User: The target is a DUF3990 domain-containing protein from Longimicrobium, and the binder is a 63-residue minibinder.

Target sequence: MLFPPPPWTNGPIRLYHGTGLASATEILATGVVVSRGRPGTDFGPGFYTTTLERQAQTWAYEQADRDNAPAAVVALDLSREDLAGLATLSFVRGDFAAEDFWSFVVHCRLALDGGHARWGGNKLYDVVAGPVSSFWKQRLLIANVDQISFHSFAAQNILNAAPKEISWISNR

Starting design: MTLVEQFHELAQKIVKQLLTPEETFNTYKDLKKAYEEDQTLSEEDRAIIEEYIEDVYDYLGPN

Modelled complex:
């Protein structure tokens, strides 16, 4: 095998969140607040992560511009055991014909009530994982990129227990 | 290239993952500034560009 992957150890998963440097510093100092998530997002208001740091950098530039600050990425090392205790909705496909995925994305992006949280108790799912839309109105996705969004207080507690660091800062 | 064509090209490069995060954001900002300053655009072209701006914004900011 020319490019062997590392051995599987069921260790923590490293996830990346892109934001402005001021917000990244606040996350390290005082933690994540999932209720600050913006509306009109693929899976609804929440704290968005990806396994691909480059994608988090893309998200960071937009937020940094809003904050008038450098762009930054926070890396979080989440326990798989902790994640296994959360209610998770996963989407594997995001191609044009993936009706279930696109129905969910359209619902969340258009919903004024916080997306998938309509069923009382705030959140039907603590976590949503799936493909990343590029242009959701055209059912287009970004190839080979994922997102994992966190929506509940239970998810927030797991995020805040996770080791965190600023893994990247933009070159101004 | 027309401004409409430049927004279309940006959208295609995003879908094909041909740009770095910095290039994507800087190109978007430059095109948006050019749009805001261009007094010669038809109403049809303005509507098309506004759709591109909304779509790229949705792509850039799911945080």
């Amino acid at each position: 095998m020319l490019f062997p992957p590392p051995p599987w150890t069921n260790g923590p998963i490293r996830l990346y969140h892109g934001t402005g440097l001021a917000s990244a510093t606040e996350i390290l100092a005082t933690g994540v607040v999932v209720s600050r998530g913006r509306p009109g997002t693929d899976f609804g208001p929440g704290f968005y992560t990806t396994t691909l740091e480059r994608q988090a950098q893309t998200w960071a530039y937009e937020q940094a511009d809003r904050d008038n600050a450098p762009a930054a990425v926070v890396a979080l090392d989440l326990s798989r055991e902790d994640l296994a205790g959360l209610a998770t909705l996963s989407f594997v496909r995001g191609d044009f014909a993936a009706e279930d995925f696109w129905s969910f994305v359209v619902h969340c992006r258009l919903a004024l009530d916080g997306g998938h949280a309509r069923w009382g108790g705030n959140k039907l799912y603590d976590v949503v994982a799936g493909p990343v839309s590029s242009f959701w109105k055209q059912r287009l996705l970004i190839a080979n990129v994922d997102q994992i969004s966190f929506h509940s207080f239970a998810a927030q507690n797991i995020l805040n227990a996770a080791p965190k660091e600023i893994s990247w800062i933009s070159n101004r | 290239m027309t401004l409409v064509e430049q927004f279309h090209e940006l959208a295609q490069k995003i879908v094909k993952q041909l740009l770095t995060p910095e290039e994507t954001f800087n190109t978007y900002k430059d095109l948006k500034k050019a749009y805001e300053e261009d007094q010669t655009l038809s109403e049809e072209d303005r509507a098309i560009i506004e759709e591109y701006i909304e779509d790229v914004y949705d792509y850039l900011g799911p945080n």

How does the binder sit?

Expert: All structures and binding labels here come from computational predictions and their scoring, not from measurement. The binder has three helices. On the first, A11, I14 and V15 gather around the target's F135. On the second, P21, E22 and F25 lie along the target helix bearing Y61, E62 and D65. On the third, Y57 hydrogen bonds to the target's R38 and R66, D58 engages its R109 and W136, and Y59 rests against its T58, S134 and I142. The binder's tail reaches the target's W59 and G18. This design is the initial reference, the standard for comparison until a variant outranks it.

User: What does V15->I + G61->S do?

Expert: It ranks higher and becomes the reference. The larger I15 keeps the target's F135 and also reaches its L140. S61 hydrogen bonds to the target's E62, whereas the glycine backbone bonded to R38. Either the extra nonpolar contact or the new hydroxyl could be responsible.

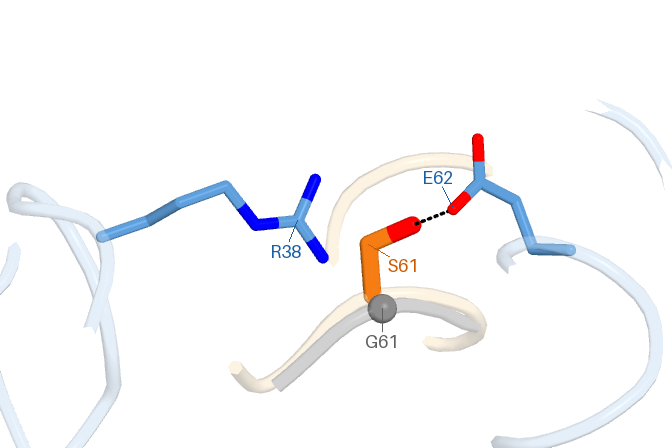
G61->S near the target's R38 and E62, with the old side chain gray, the new one orange and target residues blue. Each close-up shows one of several predicted models, with close polar atoms joined by dashes; the description keeps to bonds found in a majority of the models.

User: And A11->G + Q17->G + F25->Y?

Expert: This scores below the reference. G11 only grazes the target's F135, and G17 gives up the glutamine's hold on I142 and the A143 backbone. Y25 gains a hydrogen bond to the target's D65 but leaves E62. Stripping two interface side chains plausibly costs more than that bond returns.

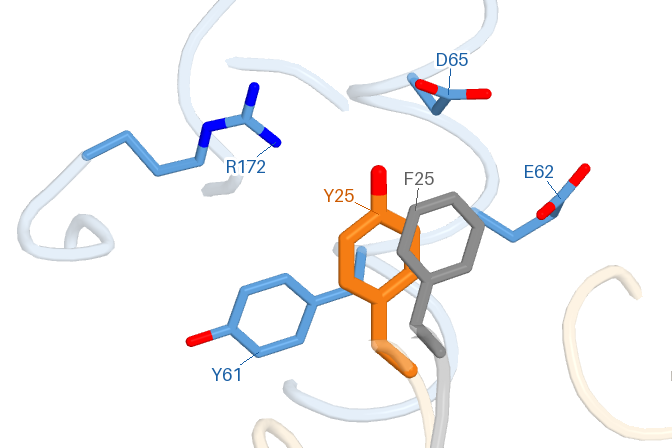
F25->Y beside the target's Y61, E62 and D65.

User: How does P21->Y + D58->Y fare?

Expert: It is far inferior by the score, with no reliable placement of the binder. In the reference, P21 nestles among the target's R54, Q57, T58 and Y61, while D58 forms a salt bridge with R109 and a hydrogen bond with W136. Tyrosine may be too bulky for either site, and it lacks aspartate's charge.

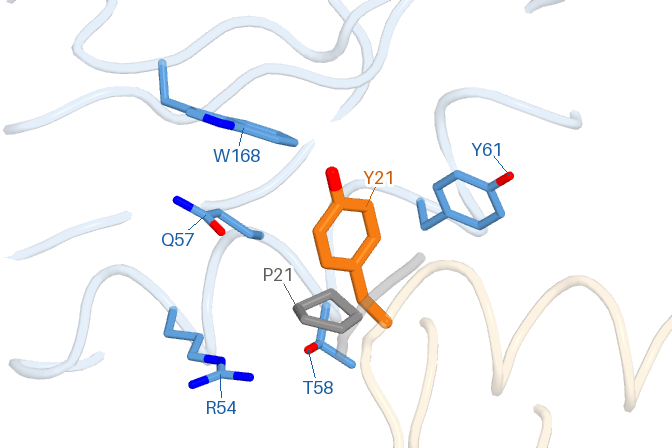
P21->Y with the target's R54, Q57, T58 and Y61.

User: What about P21->D + D58->E?

Expert: It ranks far lower, and its binding mode is uncertain. D21 puts a charge where a compact nonpolar ring met the target's helix. E58 keeps its charge but is a carbon longer, which could misalign it with the target's R109 and W136.

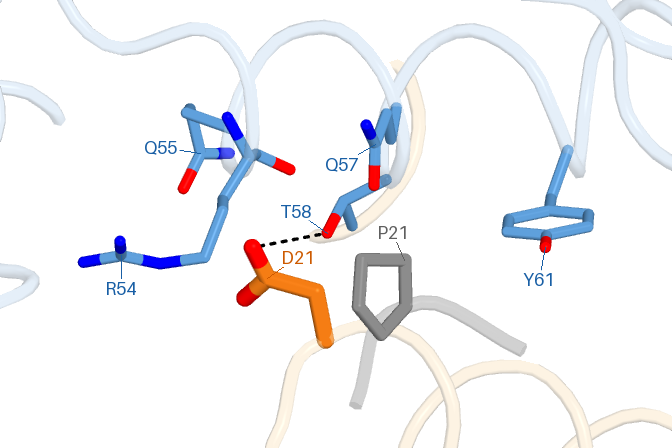
P21->D with the target's R54, Q55, Q57, T58 and Y61.

User: What happens with D55->I + N63->Y?

Expert: The pair is predicted to destabilize the complex. I55 touches the target's F135, as the aspartate did, and Y63 adds contacts with its H17, W59 and G18 backbone. However, the binder's V56 leaves F135 and its L19 backbone loses a hydrogen bond to R54, so the local gains may come at the expense of the overall fit.

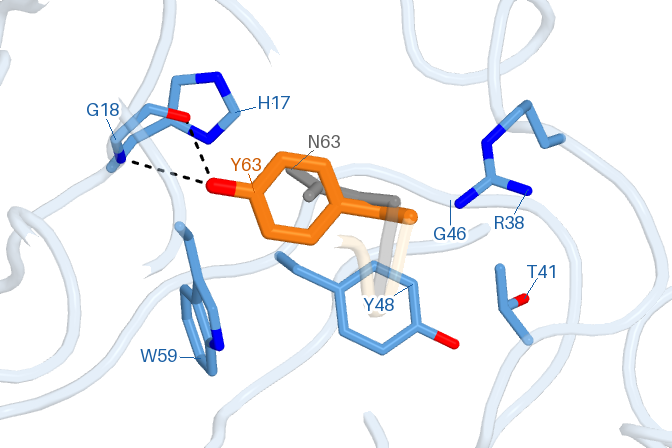
N63->Y among the target's H17, G18, R38, Y48 and W59.

User: And T20->D + F25->Y + D55->F?

Expert: These score far below the reference, and the binder finds no convincing position. Previously, T20 only brushed the target's R54, F25 covered its Y61, E62 and D65, and D55 lay against its F135. A second ring might crowd F135, but the cause is unresolved.

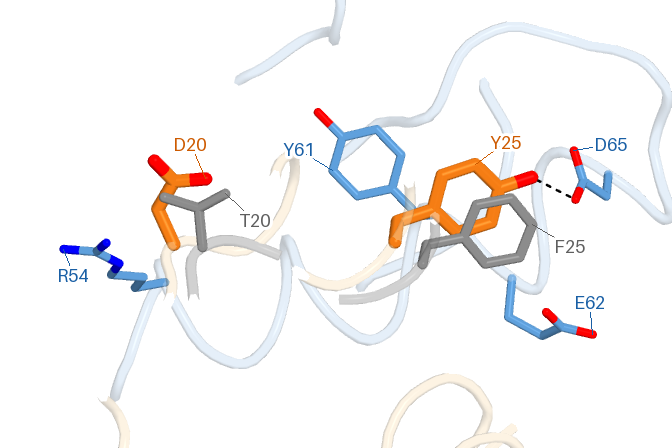
F25->Y and T20->D near the target's R54, Y61, E62 and D65.

User: How does F25->M + Y57->F + P62->H compare?

Expert: It is superior by the score, so all three replacements enter the reference. M25 covers the same target residues as phenylalanine. F57, lacking a hydroxyl, loses the hydrogen bonds to the target's R38 and R66. H62 retains proline's contact with the target's W59, adds Y48 and hydrogen bonds to D42. That polar attachment is a plausible source of the gain, though it is not isolated.

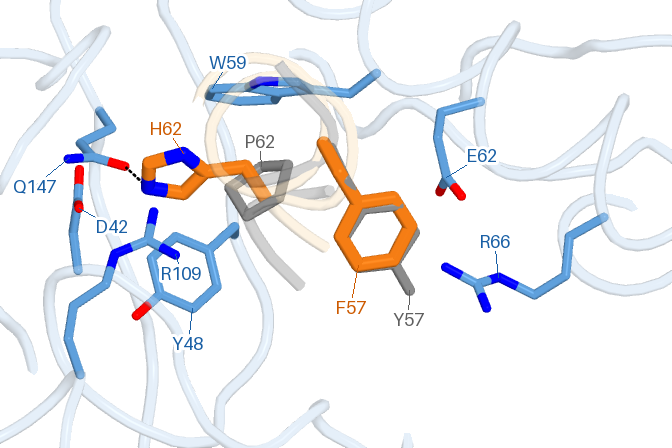
P62->H and Y57->F with the target's D42, Y48, W59, E62 and R66.

User: What does F57->Y do alone?

Expert: Restoring tyrosine is predicted to stabilize the complex, and it is kept. F57 hardly reached the target's E62 and R66, whereas Y57 lies against R66 and hydrogen bonds to it. The hydroxyl is the only chemical difference, so it appears to suit this charged patch, even though the binder's D55 loses a salt bridge to the target's K137.

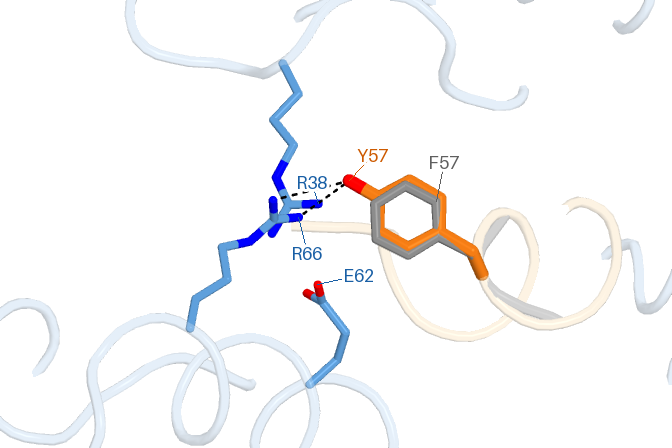
F57->Y near the target's R38, E62 and R66.

User: What comes of L60->H + N63->D?

Expert: The variant ranks far lower, and the binder shifts on the target. L60 rested on the target's E62 and N63 hydrogen bonded to its G18 backbone; neither replacement makes more than a glancing contact. The binder's D58 also leaves the target's W136. Aspartate cannot donate a hydrogen bond as asparagine does, which may loosen the tail.

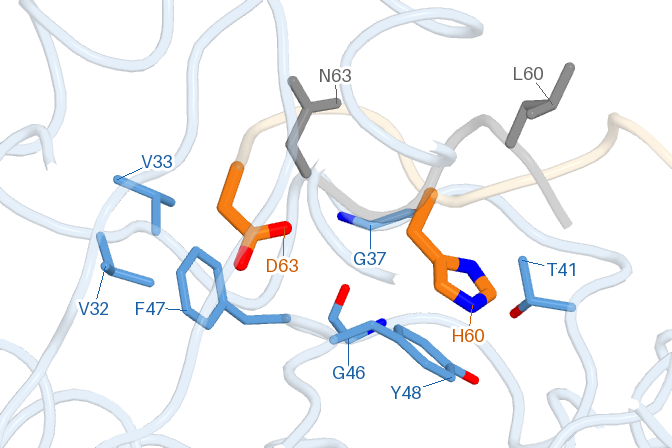
N63->D and L60->H near the target's G37, T41, F47 and Y48, with the old binder laid onto the new pose.

User: And E22->H + M25->L + L60->Y?

Expert: This is far inferior by the score and yields no trustworthy arrangement. All three original residues lean on one target helix: E22 on Y61, M25 on Y61, E62 and D65, and L60 on E62. Reshaping them together may spoil the fit along that helix.

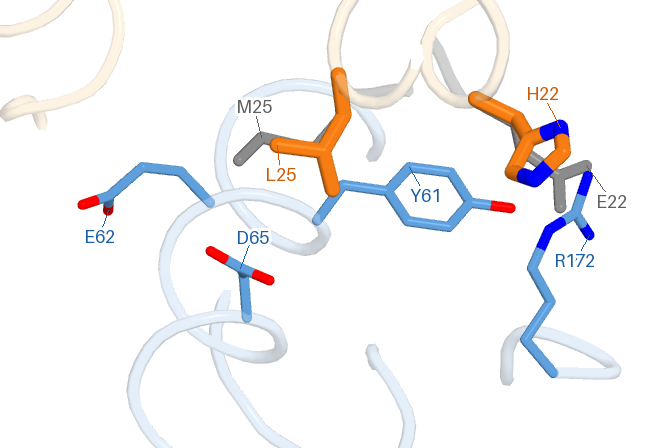
M25->L and E22->H beside the target's Y61, E62 and D65.

User: What about Y35->F + H62->N?

Expert: It scores above the reference and takes its place. Binder position 35 has no persistent target contact with either ring. H62 hydrogen bonded to the target's D42 and R109; N62 bonds to both the side chain and backbone of D42, and to Q147. An amide, able to donate and accept, seems well matched here, although F35 could contribute through the fold. The binder's D58 loses its salt bridge to R109.

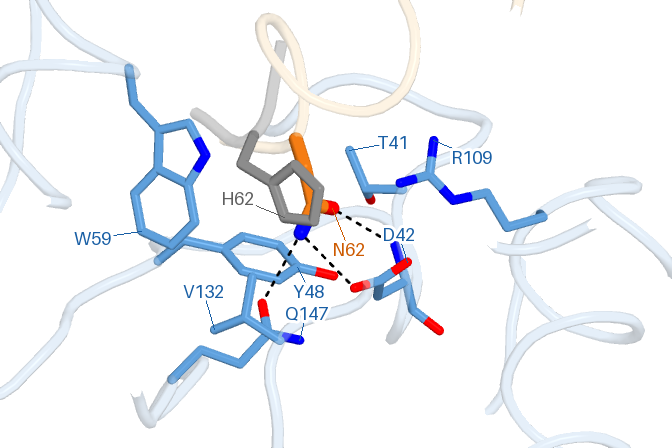
H62->N among the target's D42, W59, R109 and Q147.

User: How does H8->S + N26->R do?

Expert: It ranks far lower. Neither binder position touches the target consistently, before or after, so the contacts do not explain the drop.

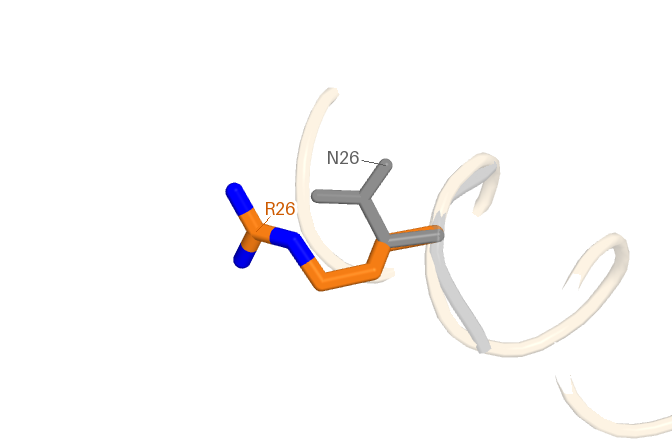
N26->R, with no target residue close enough to be drawn.

User: And L60->K + N62->K?

Expert: The lysines are predicted to destabilize the complex severely, leaving the binder's placement in doubt. They replace the leucine lying on the target's E62 and the amide bonded to its D42 and Q147. Those acids might seem inviting, but long positive side chains may fit poorly with the target's R38 and R109 nearby.

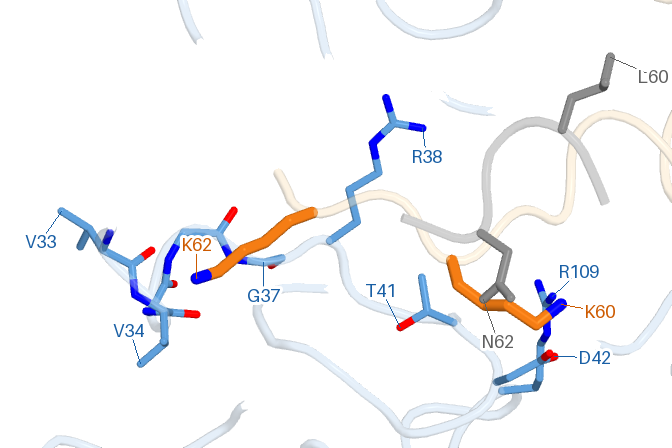
N62->K and L60->K with the target's R38, T41, D42 and R109, the variant laid onto the earlier design's pose.

User: What does M25->E + D55->E give?

Expert: It scores far below the reference. E25 still touches the target's Y61 but brings a negative charge close to its E62 and D65, making repulsion a likely cause. E55 stays on the target's F135 and trades the K137 salt bridge for a hydrogen bond to Q138.

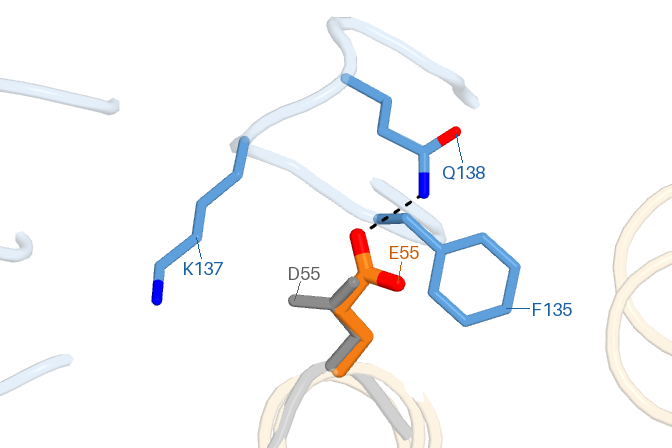
D55->E with the target's F135, K137 and Q138.

User: What about Y59->F + L60->F?

Expert: By the score, it is far inferior. F59 keeps tyrosine's packing on the target's T58, S134 and I142 but loses the hydrogen bond to Q55 and a backbone bond to W59. F60 keeps the target's E62 and adds T58. The missing hydroxyl or the extra bulk at 60 could each be to blame.

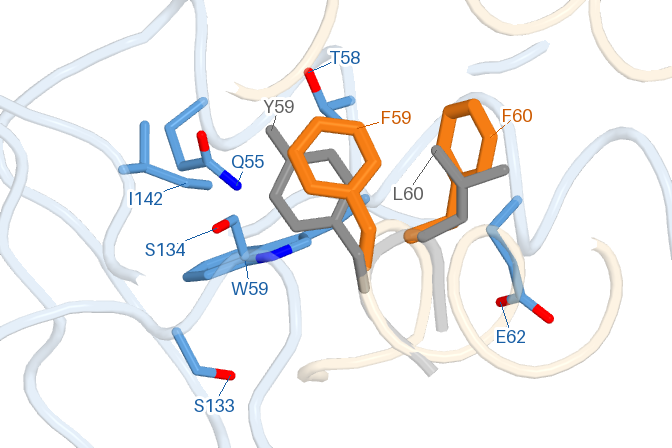
Y59->F and L60->F near the target's Q55, T58, E62, S134 and I142.

User: And I15->L + N62->P?

Expert: This ranks lower. L15 touches the target's F135 and L140, against F135 alone for isoleucine in the reference. P62 rests on the target's W59 but cannot make asparagine's bonds to D42 and Q147, and the binder's N63 loses the G18 backbone. The weakened tail attachment is the likelier explanation.

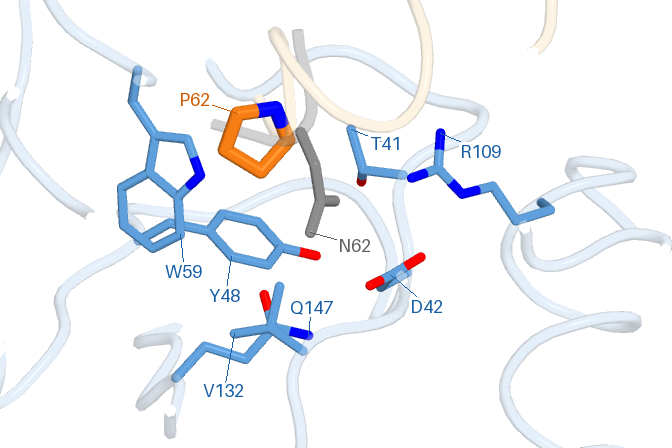
N62->P with the target's D42, W59 and Q147.

User: How does P21->E + N62->H fare?

Expert: It scores far below the reference, with no dependable binding geometry. E21 replaces the ring seated against the target's R54, Q57, T58 and Y61, and H62 replaces the amide bonded to D42 and Q147. Since earlier references accommodate H62, suspicion falls mainly on losing the proline.

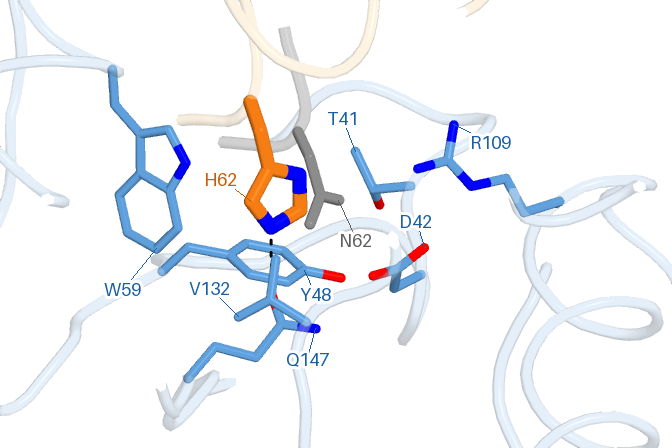
N62->H near the target's D42, W59, R109 and Q147.

User: What happens with Y59->I + N63->G?

Expert: These are predicted to destabilize the complex. I59 touches the target's S134 and F135 but gives up T58, I142 and the bond to Q55. G63 loses the bond to the target's G18 and only skims W59. Both side chains seem too small to fill their predecessors' roles.

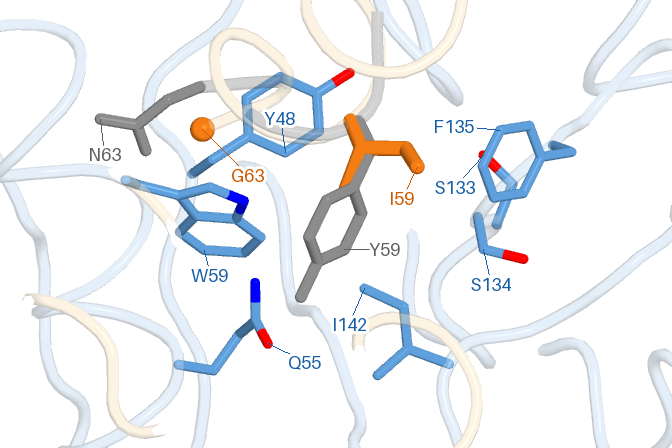
Y59->I and N63->G with the target's Y48, Q55, W59, S134 and F135.

User: And M25->W + D30->E + A47->E?

Expert: This ranks higher and becomes the reference. W25 lies across the target's Y61, E62 and D65, as methionine did, and its broad ring may cover them better. The binder's Y57 switches its hydrogen bond from the target's R66 to E62, while L60 loses contact with E62. Positions 30 and 47 make no lasting target contact before or after, but indirect effects cannot be excluded.

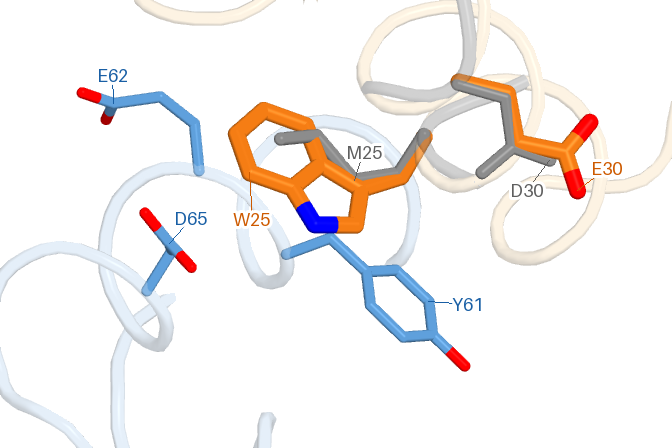
M25->W and D30->E, with the target's Y61, E62 and D65.

User: Which design is best overall?

Expert: That one, which ranks far higher than the start and has a confidently predicted interface. It carries V15->I + F25->W + D30->E + Y35->F + A47->E + G61->S + P62->N.

Final design: MTLVEQFHELAQKIIKQLLTPEETWNTYKELKKAFEEDQTLSEEDREIIEEYIEDVYDYLSNN

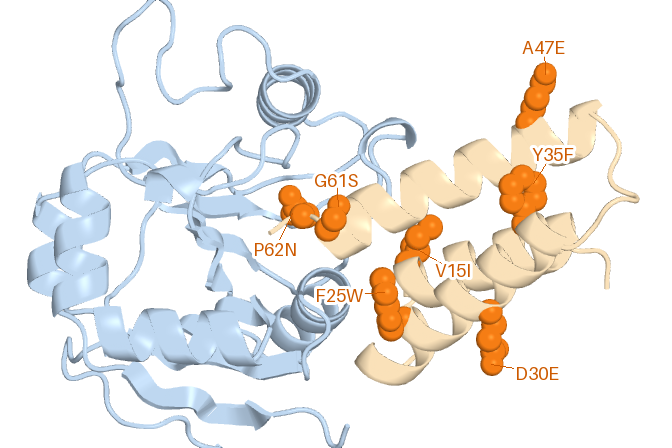
The whole final complex, with the target pale blue, the binder pale orange and side chains that differ from the start as orange spheres.

User: What does this target want from a binder?

Expert: The predictions favor nonpolar side chains at binder positions 11, 14 and 15 around the target's F135, with Q17 reaching the A143 backbone. Against the target's Y61 helix, they favor a compact proline at 21 and a large uncharged residue at 25, tryptophan in the best design.

They also favor well-placed hydrogen bonds: from the binder's Y57 to the target's E62 or R66, D58 to W136, Y59 to Q55, N62 to D42 and Q147, and N63 to the G18 backbone. Only the tyrosine at 57 is supported by a replacement made alone; the other preferences are inferred from contacts and combined changes.

The predictions argue against an acid at binder position 25, glycine in place of contacting side chains, and lysines at 60 and 62. Every variant replacing P21, D55, D58, Y59, L60 or N63 ranks lower, so those are best retained, even where a replacement adds contacts.